# A nanobody against a DUF1902 domain-containing protein

Target, a DUF1902 domain-containing protein from Sphingomonadales: MKPEPILSVQVAVEWDDEAGVWVATSDDVPGLTAEHADFRALQGIVLELIPVLLVENDMLPDLHGQQQLPVHIAASALAKGKALVAA

Starting nanobody, numbered sequentially along its chain: QVQLQESGGGLVQAGGSLKLSCTASGLVDSISIIGWFRQIARKKREFVASITLRTGITNYLDSVKGRFIISRDDAKNTLYLQMNSLKPEDTAVYYCAAFVFDGGDYRGPIKIYWGQGTQVTVSS

Here is the predicted structure of the unmutated complex.
């Protein structure tokens, strides 16, 4: 069965508390893994990686003269902390 | 410029184990992410596992999670893939891949360097 063409790339970003970085992955772009402490910098890294990985994996869709591929980046974080409670 | 040389492939029975090695040379300090891809005959190359070199964050193809373990020895510039509980569908040529940013540390244009591949054959 032939995979459906990619209409846009979905990127999941999660905060890794131990490493102190945001981590980007995508089921649409096999091998996409990137990290950065600054979310804005990570967005730039992801946008650079996607076309390179799609080309290397022979997954780049027919863009019919378009030079851009939509990318949706969604981020989440779990943070745990302790509040000081005065005695 | 980065050169990668894989080794450790071979023939193994289903349920068995292999450990792949990938030795990096050249401008190895420029590598930000290193990992493994595989080419199954007549199929597109697929991602298997990767590790970020600054923080050691790993990523795995879902079908290999819990069976494959990526690791590295920084002193030897060598990447490993421990493959356990091997299945016939894991049969492929395994490639080491290094993601290099021209400015280092995720800055500047990216290039991917590939090794020549090592064959893994899992018999049923």
């Amino acid at each position: 069965m032939k995979p459906e063409p990619i209409l846009s790339v979905q990127v999941a970003v999660e905060w890794d508390d131990e490493a102190g970085v945001w981590v980007a992955t995508s089921d649409d772009v096999p091998g996409l893994t990137a990290e950065h402490a600054d979310f804005r910098a990570l967005q730039g890294i992801v946008l650079e990686l996607i076309p390179v990985l799609l080309v290397e994996n022979d997954m780049l869709p027919d863009l019919h003269g378009q030079q851009q591929l939509p990318v949706h980046i969604a981020a989440s974080a779990l943070a745990k902390g302790k509040a000081l409670v005065a005695a | 410029q980065v050169q990668l040389q894989e080794s450790g492939g071979g023939l193994v029975q289903a349920g068995g184990s292999l450990k792949l090695s990938c030795t990096a040379s050249g401008l190895v300090d420029s590598i930000s992410i290193i990992g493994w891809f595989r080419q199954i005959a007549r199929k597109k190359r697929e991602f298997v596992a990767s590790i970020t070199l600054r923080t050691g964050i790993t990523n795995y193809l879902d079908s290999v999670k819990g069976r494959f373990i990526i690791s590295r020895d920084d002193a030897k510039n060598t990447l490993y893939l421990q493959m356990n509980s091997l299945k016939p569908e894991d049969t492929a040529v395994y490639y080491c891949a290094a993601f290099v940013f021209d400015g280092g540390d995720y800055r500047g244009p990216i290039k991917i360097y590939w090794g020549q591949g090592t064959q893994v054959t899992v018999s049923s």

The site had two parts. The binder's CDR2 lay against a target strand carrying Thr33, Ala34 and Glu35, while CDR3 covered a helical face that included Ile45, Leu49, Val52 and Leu53. All structures and effects on binding came from prediction, and none was measured.

Each candidate was built on the best design so far, the current lead, and compared with it. Replacements always refer to the binder.

## CDR2 and the target strand

Ser50Thr with Arg54Gly was predicted to reduce affinity. Ser50 had only grazed target Thr33, and Arg54 target Val21 and Glu35. The candidate had no reliable pose, and these faint contacts did not explain the loss.

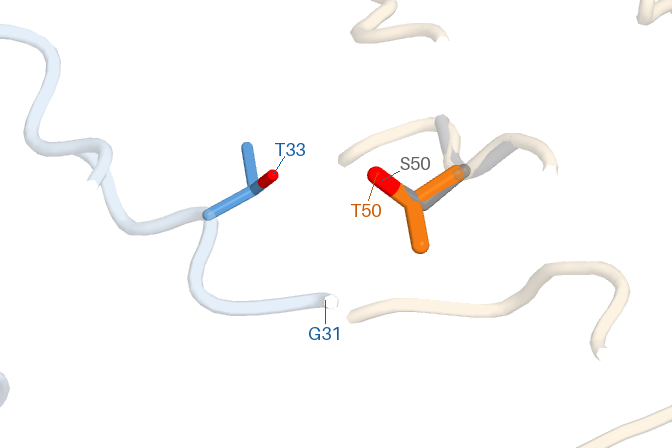
Ser50Thr overlaid on the earlier pose near target Gly31 and Thr33, with the old side chain gray, the new one orange and target residues blue. These views use one predicted model apiece and draw its polar contacts as dashes; the text goes by what most predictions agree on, which may be fewer bonds.

Against Ile57Leu with Phe101Pro, the current lead remained the better predicted binder. Ile57 had rested on target Val23 and Glu35, and Phe101 on target Ile45 and Leu49. No dependable pose emerged. Proline removes the aromatic ring and restricts the backbone, a plausible cost, although neither replacement was tested alone.

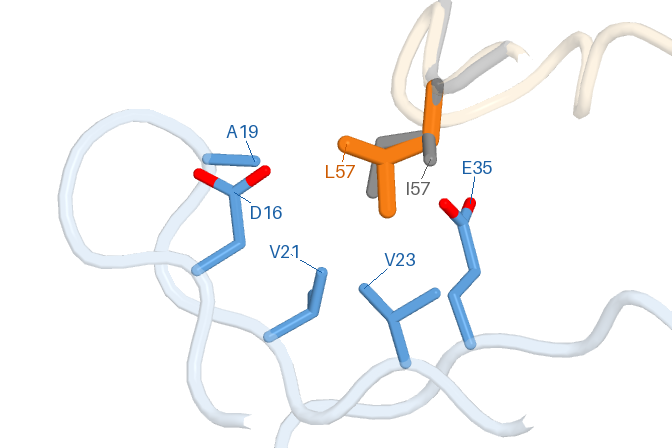
Ile57Leu superimposed on the earlier pose beside target Val23 and Glu35.

With Arg54Tyr, modelled binding was compromised. The arginine had touched target Val21 and Glu35 only lightly, and the tyrosine could not be placed with confidence. Losing a positive charge near the glutamate may have mattered.

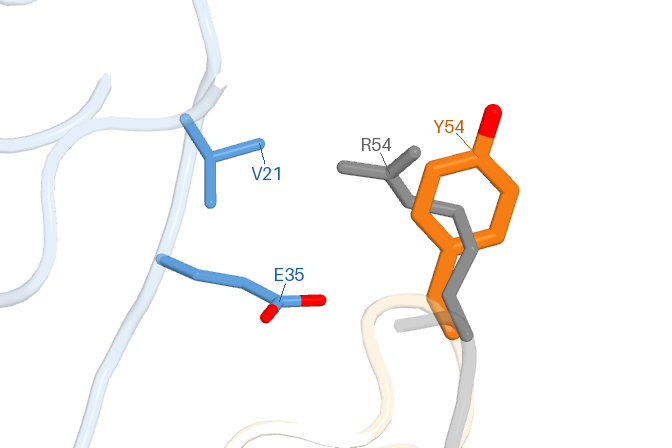
Arg54Tyr overlaid on the earlier pose near target Val21 and Glu35.

Thr52Tyr lowered the predicted affinity. The threonine had lain against target Glu35 and hydrogen-bonded to it. The new pose was uncertain, but an aromatic ring may have been too bulky so close to the strand.

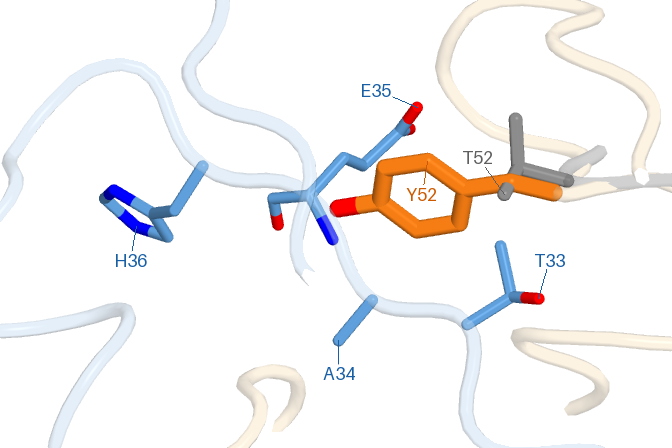
Thr52Tyr set on the earlier pose beside target Thr33, Ala34 and Glu35.

## The CDR3 and CDR2 loops

Tyr106Lys was expected to bind less well than the current lead. The tyrosine had bridged both parts of the site, touching target Ala34, Glu35 and Ile45. Lysine gave no trustworthy pose, suggesting that a charge near Glu35 could not stand in for the ring in this design.

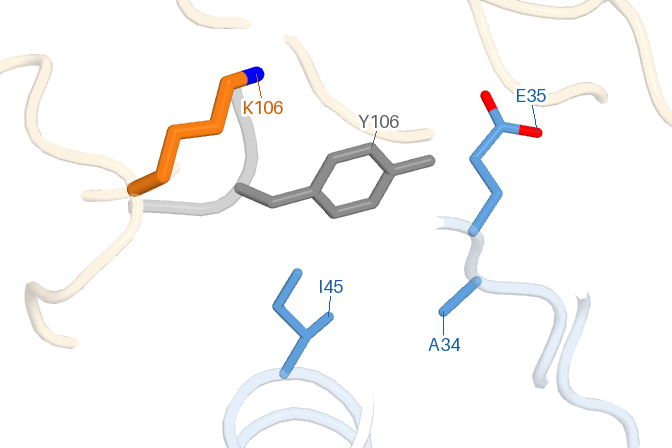
Tyr106Lys with target Ala34, Glu35 and Ile45.

Ile112Phe also compromised predicted binding. Isoleucine had sat against target Val52 and Glu56, and the candidate's placement was unreliable. Phenylalanine is hydrophobic too, so size or shape was the likelier problem.

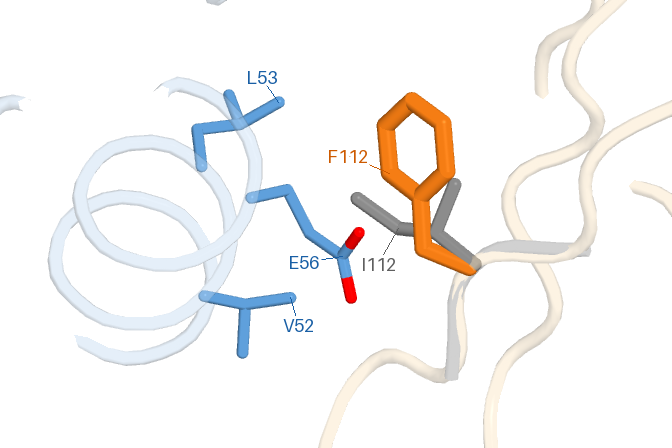
Ile112Phe overlaid on the earlier pose near target Val52, Leu53 and Glu56.

Leu53Ile was predicted to enhance affinity and became the current lead. Neither residue made a lasting contact with the target, so any explanation was indirect. Branching closer to the backbone may have steadied CDR2.

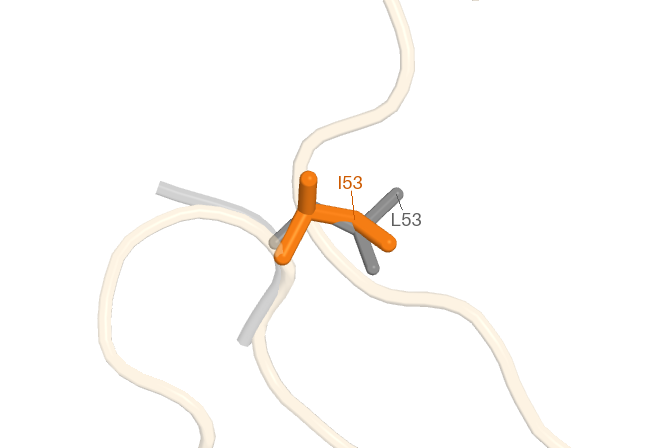
Leu53Ile, with no target residue close enough to be drawn.

Gly108Val fell far behind the current lead in predicted binding. The glycine had no persistent target contact, and the complex became uncertain. Glycine allows backbone angles that valine disfavors, so this version of CDR3 may have been strained.

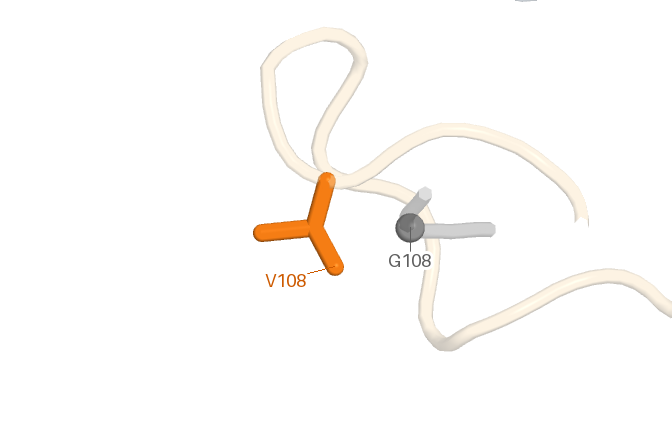
Gly108Val superimposed on the earlier pose, with no target residue near enough to show.

Thr52Leu with Ile110Val improved modelled binding, and both were carried forward. Leu52 gave up the threonine's hydrogen bond to target Glu35 but spread across Thr33, Ala34 and Glu35. Val110 kept the isoleucine's contacts with target Glu48 and Leu49, and added Val52 and a backbone hydrogen bond to Glu48. The binder's Asn59 lost a hydrogen bond to the backbone of target Leu32. Better packing apparently outweighed the lost bonds, though the credit could not be divided.

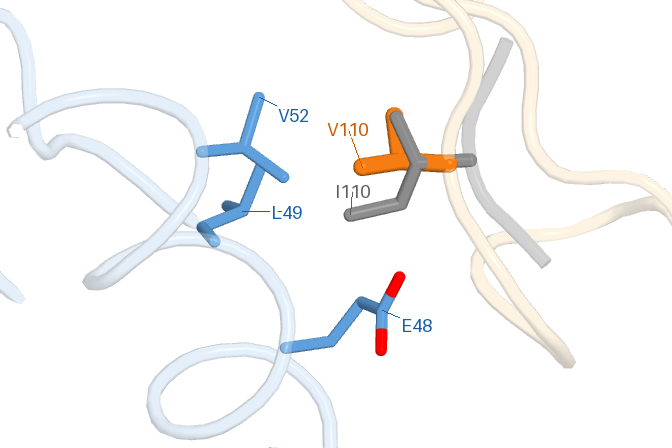
Ile110Val against target Glu48, Leu49 and Val52.

## Around target Thr33 and Glu35

Leu52Arg with Asn59Ser sharply reduced the predicted affinity. Leu52 had covered target Thr33 to Glu35, and Asn59 had touched and hydrogen-bonded to Thr33. No credible pose remained. Crowding by the long arginine, loss of the asparagine's bond, or both could have been responsible.

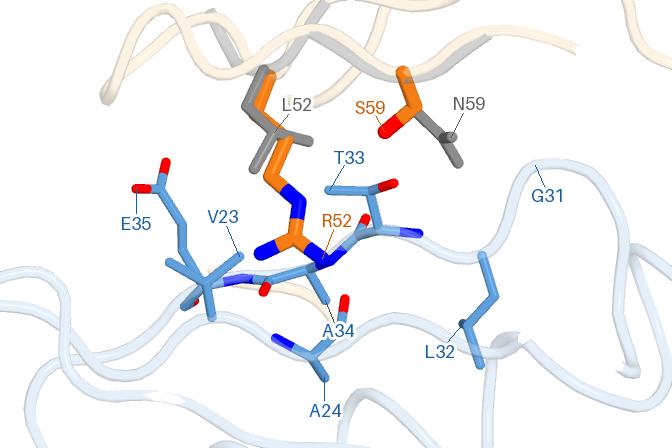
Leu52Arg and Asn59Ser overlaid on the earlier pose along target Thr33, Ala34 and Glu35.

Leu52Ile with Phe99Leu left the current lead the better predicted binder. Ile52 met the same three strand residues, whereas Leu99 only brushed target Leu49 and Leu53, which the phenylalanine had covered. That pointed to the lost ring, without excluding a cost at position 52.

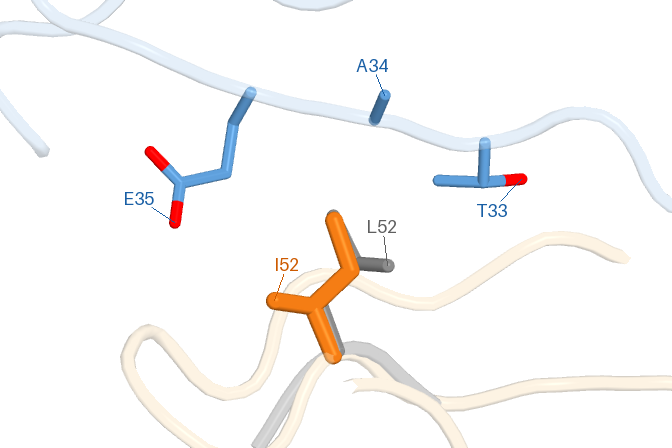
Leu52Ile beside target Thr33, Ala34 and Glu35.

With Thr55Lys and Tyr106Thr, modelled binding was severely compromised. Thr55 had touched target Ala19 and hydrogen-bonded to Glu35, while Tyr106 had leaned on target Glu35 and Ile45. The resulting pose was doubtful. The pair removed both a short hydrogen-bond donor and a broad ring, and either loss may have mattered.

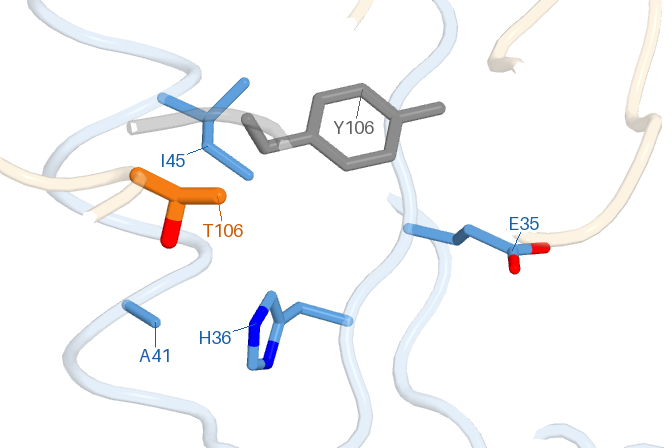
Tyr106Thr near target Glu35 and Ile45.

Thr55Ser with Ile57Lys raised the predicted affinity and became the current lead. Ser55 lost the threonine's packing against target Ala19 and Glu35, but kept the hydrogen bond to Glu35 and added another involving the backbone. Lys57 retained contact with target Val23 and formed a salt bridge with Asp16, as suits a hydrocarbon stem with a charged tip. The binder's Arg54 also gained a backbone hydrogen bond to Glu35. Together, the replacements appeared to complement this acidic region better.

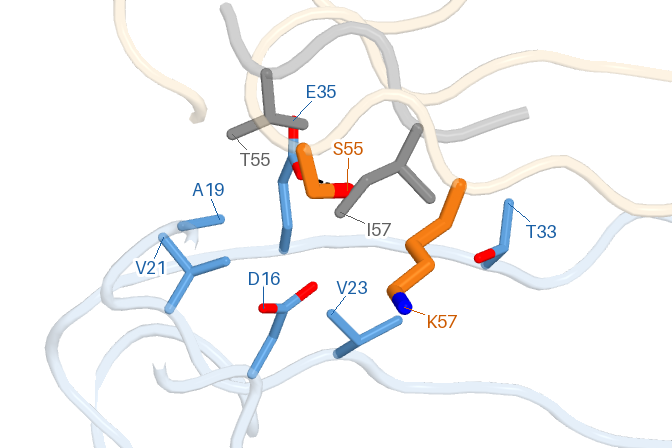
Thr55Ser and Ile57Lys with target Asp16, Val23 and Glu35.

Ile33Met with Leu52Asp was predicted to bind far less well than the current lead. The binder's Ile33 had only skimmed target Thr33 and Leu49, while Leu52 had lain along the strand. The pose could not be trusted. A carboxylate beside target Glu35 would probably be repelled, although the methionine may have contributed.

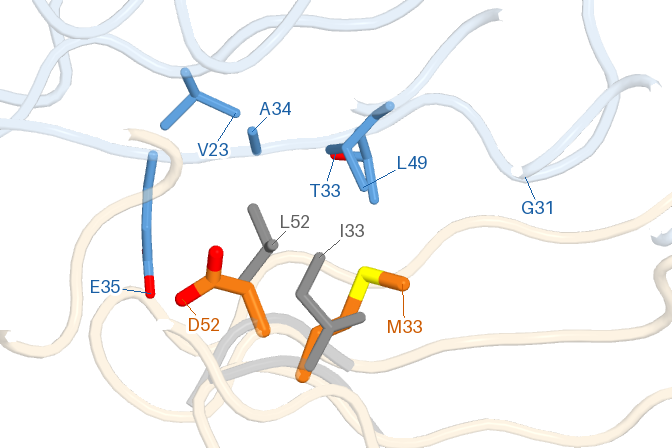
Leu52Asp and Ile33Met set on the earlier pose near target Thr33, Glu35 and Leu49.

## The helical face and the edge of the strand

Arg54Leu with Val110His weakened modelled binding. Leu54 preserved the contact with target Val21 and the backbone bond to Glu35, and also packed against Glu35. His110 hydrogen-bonded to target Glu48, but lost the valine's backbone bond and its contacts with Leu49 and Val52. Elsewhere, the binder's Ile112 left target Glu56, Tyr106 left Ala34 and Glu35, and Ile33 reached Ala34. Reduced coverage of the helix was a plausible cause, though the lost arginine charge could also have counted.

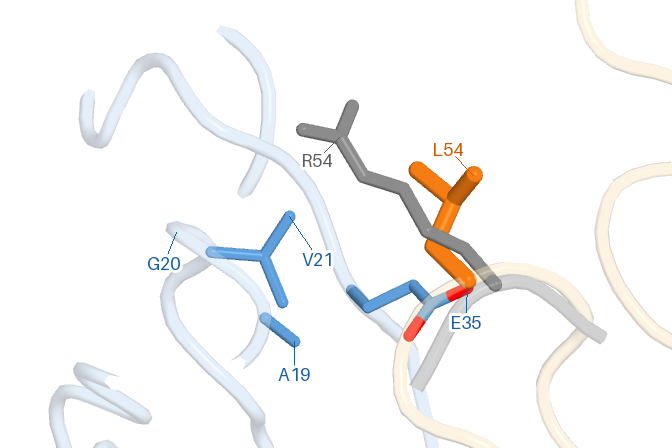
Arg54Leu beside target Val21 and Glu35.

Asn59Tyr with Ile112Asn was predicted to reduce affinity. Asn59 had by then only grazed the target, whereas Tyr59 lay on Thr25 and Thr33. Asn112 kept target Val52 but lost Glu56. The binder's Ser50 gained a hydrogen bond to target Thr33, and Ile33 gained contacts with Ala34 and Leu49. However, Val110 lost its backbone bond to target Glu48, and Tyr106 left the strand. The gains apparently did not offset a looser hold on the helix.

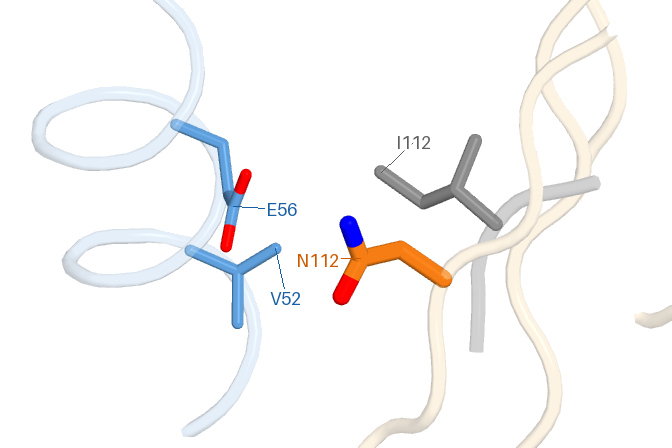
Ile112Asn next to target Val52 and Glu56.

Against Val110Thr, the current lead was by far the better predicted binder. Threonine kept the backbone bond to target Glu48 and added a second hydrogen bond, yet lost Leu49 and Val52. The binder's Tyr106 again left the strand as Ile33 met target Ala34. Because threonine resembles valine with a hydroxyl in place of one methyl, this single replacement suggested that nonpolar contact mattered more here than an extra hydrogen bond.

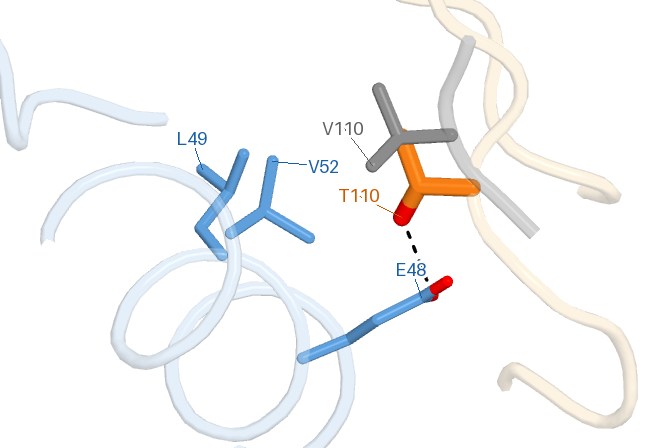
Val110Thr with target Glu48, Leu49 and Val52.

Gly108Val with Pro109Val improved predicted binding, and both were kept. Glycine and proline had each just brushed target Glu48. Val108 now lay against Gly44, Ile45 and Glu48, while Val109 made no lasting contact. The binder's Tyr106 lost target Ala34, Glu35 and Ile45, but Ile33 gained Ala34 and Asn59 settled against Thr33. Gly108Val alone had fared far worse earlier. Removing the proline may have let the loop accommodate valine, although the intervening replacements could also have helped.

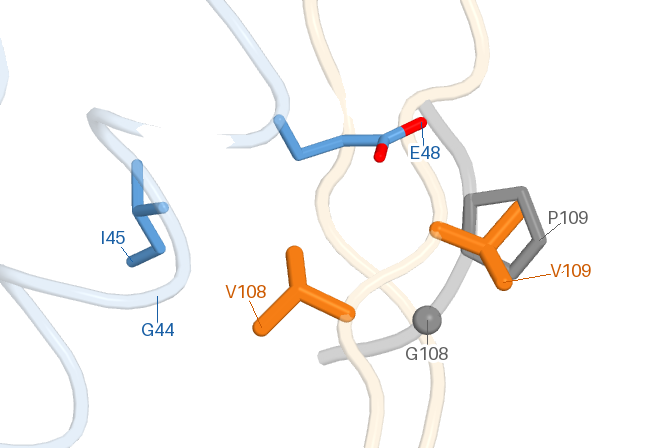
Gly108Val and Pro109Val near target Gly44, Ile45 and Glu48.

## The whole interface

The best design carried Thr52Leu, Leu53Ile, Thr55Ser, Ile57Lys, Gly108Val, Pro109Val and Ile110Val. It had a confidently modelled interface and was predicted to bind far better than the start.

Final sequence: QVQLQESGGGLVQAGGSLKLSCTASGLVDSISIIGWFRQIARKKREFVASILIRSGKTNYLDSVKGRFIISRDDAKNTLYLQMNSLKPEDTAVYYCAAFVFDGGDYRVVVKIYWGQGTQVTVSS

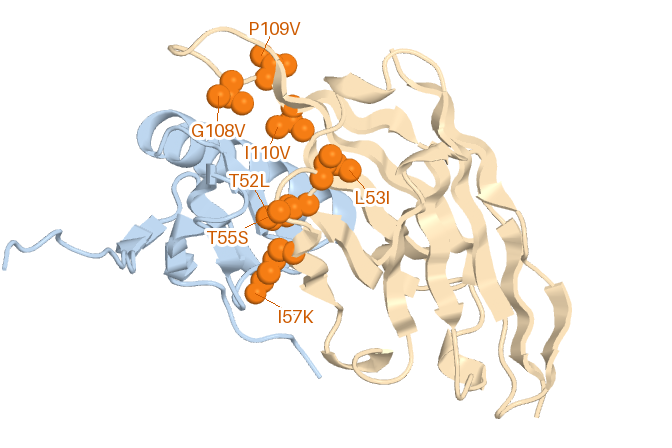
The final complex, with the target pale blue, the binder pale orange and side chains that differ from the start shown as orange spheres.

On the strand side, the predictions favored a nonpolar leucine at binder position 52, lying along target Thr33 to Glu35. Binder residues 53 to 55 held Glu35 through backbone hydrogen bonds, assisted by the small hydroxyl side chain of Ser55. Lys57 arrived with a predicted gain, but its salt bridge to target Asp16 was not evident in the final model.

On the helix, they favored hydrophobic cover from the binder: phenylalanines at 99 and 101 over target Ile45, Leu49 and Leu53, and compact branched side chains at 108, 110 and 112. Valine at 108 was favored only in the design that also lacked Pro109. The binder's framework completed the interface, with Phe47 on target Pro30 and Gly31, Phe37 and Trp114 on Glu56, a salt bridge from Arg45 to Glu56, and Lys44 on Asp58.

The predictions argued against aromatic bulk at binder positions 52, 54 and 112 and, from paired replacements only, against charge at 52. At position 110 especially, they disfavored giving up contact with target Leu49 and Val52 for a polar side chain aimed at Glu48.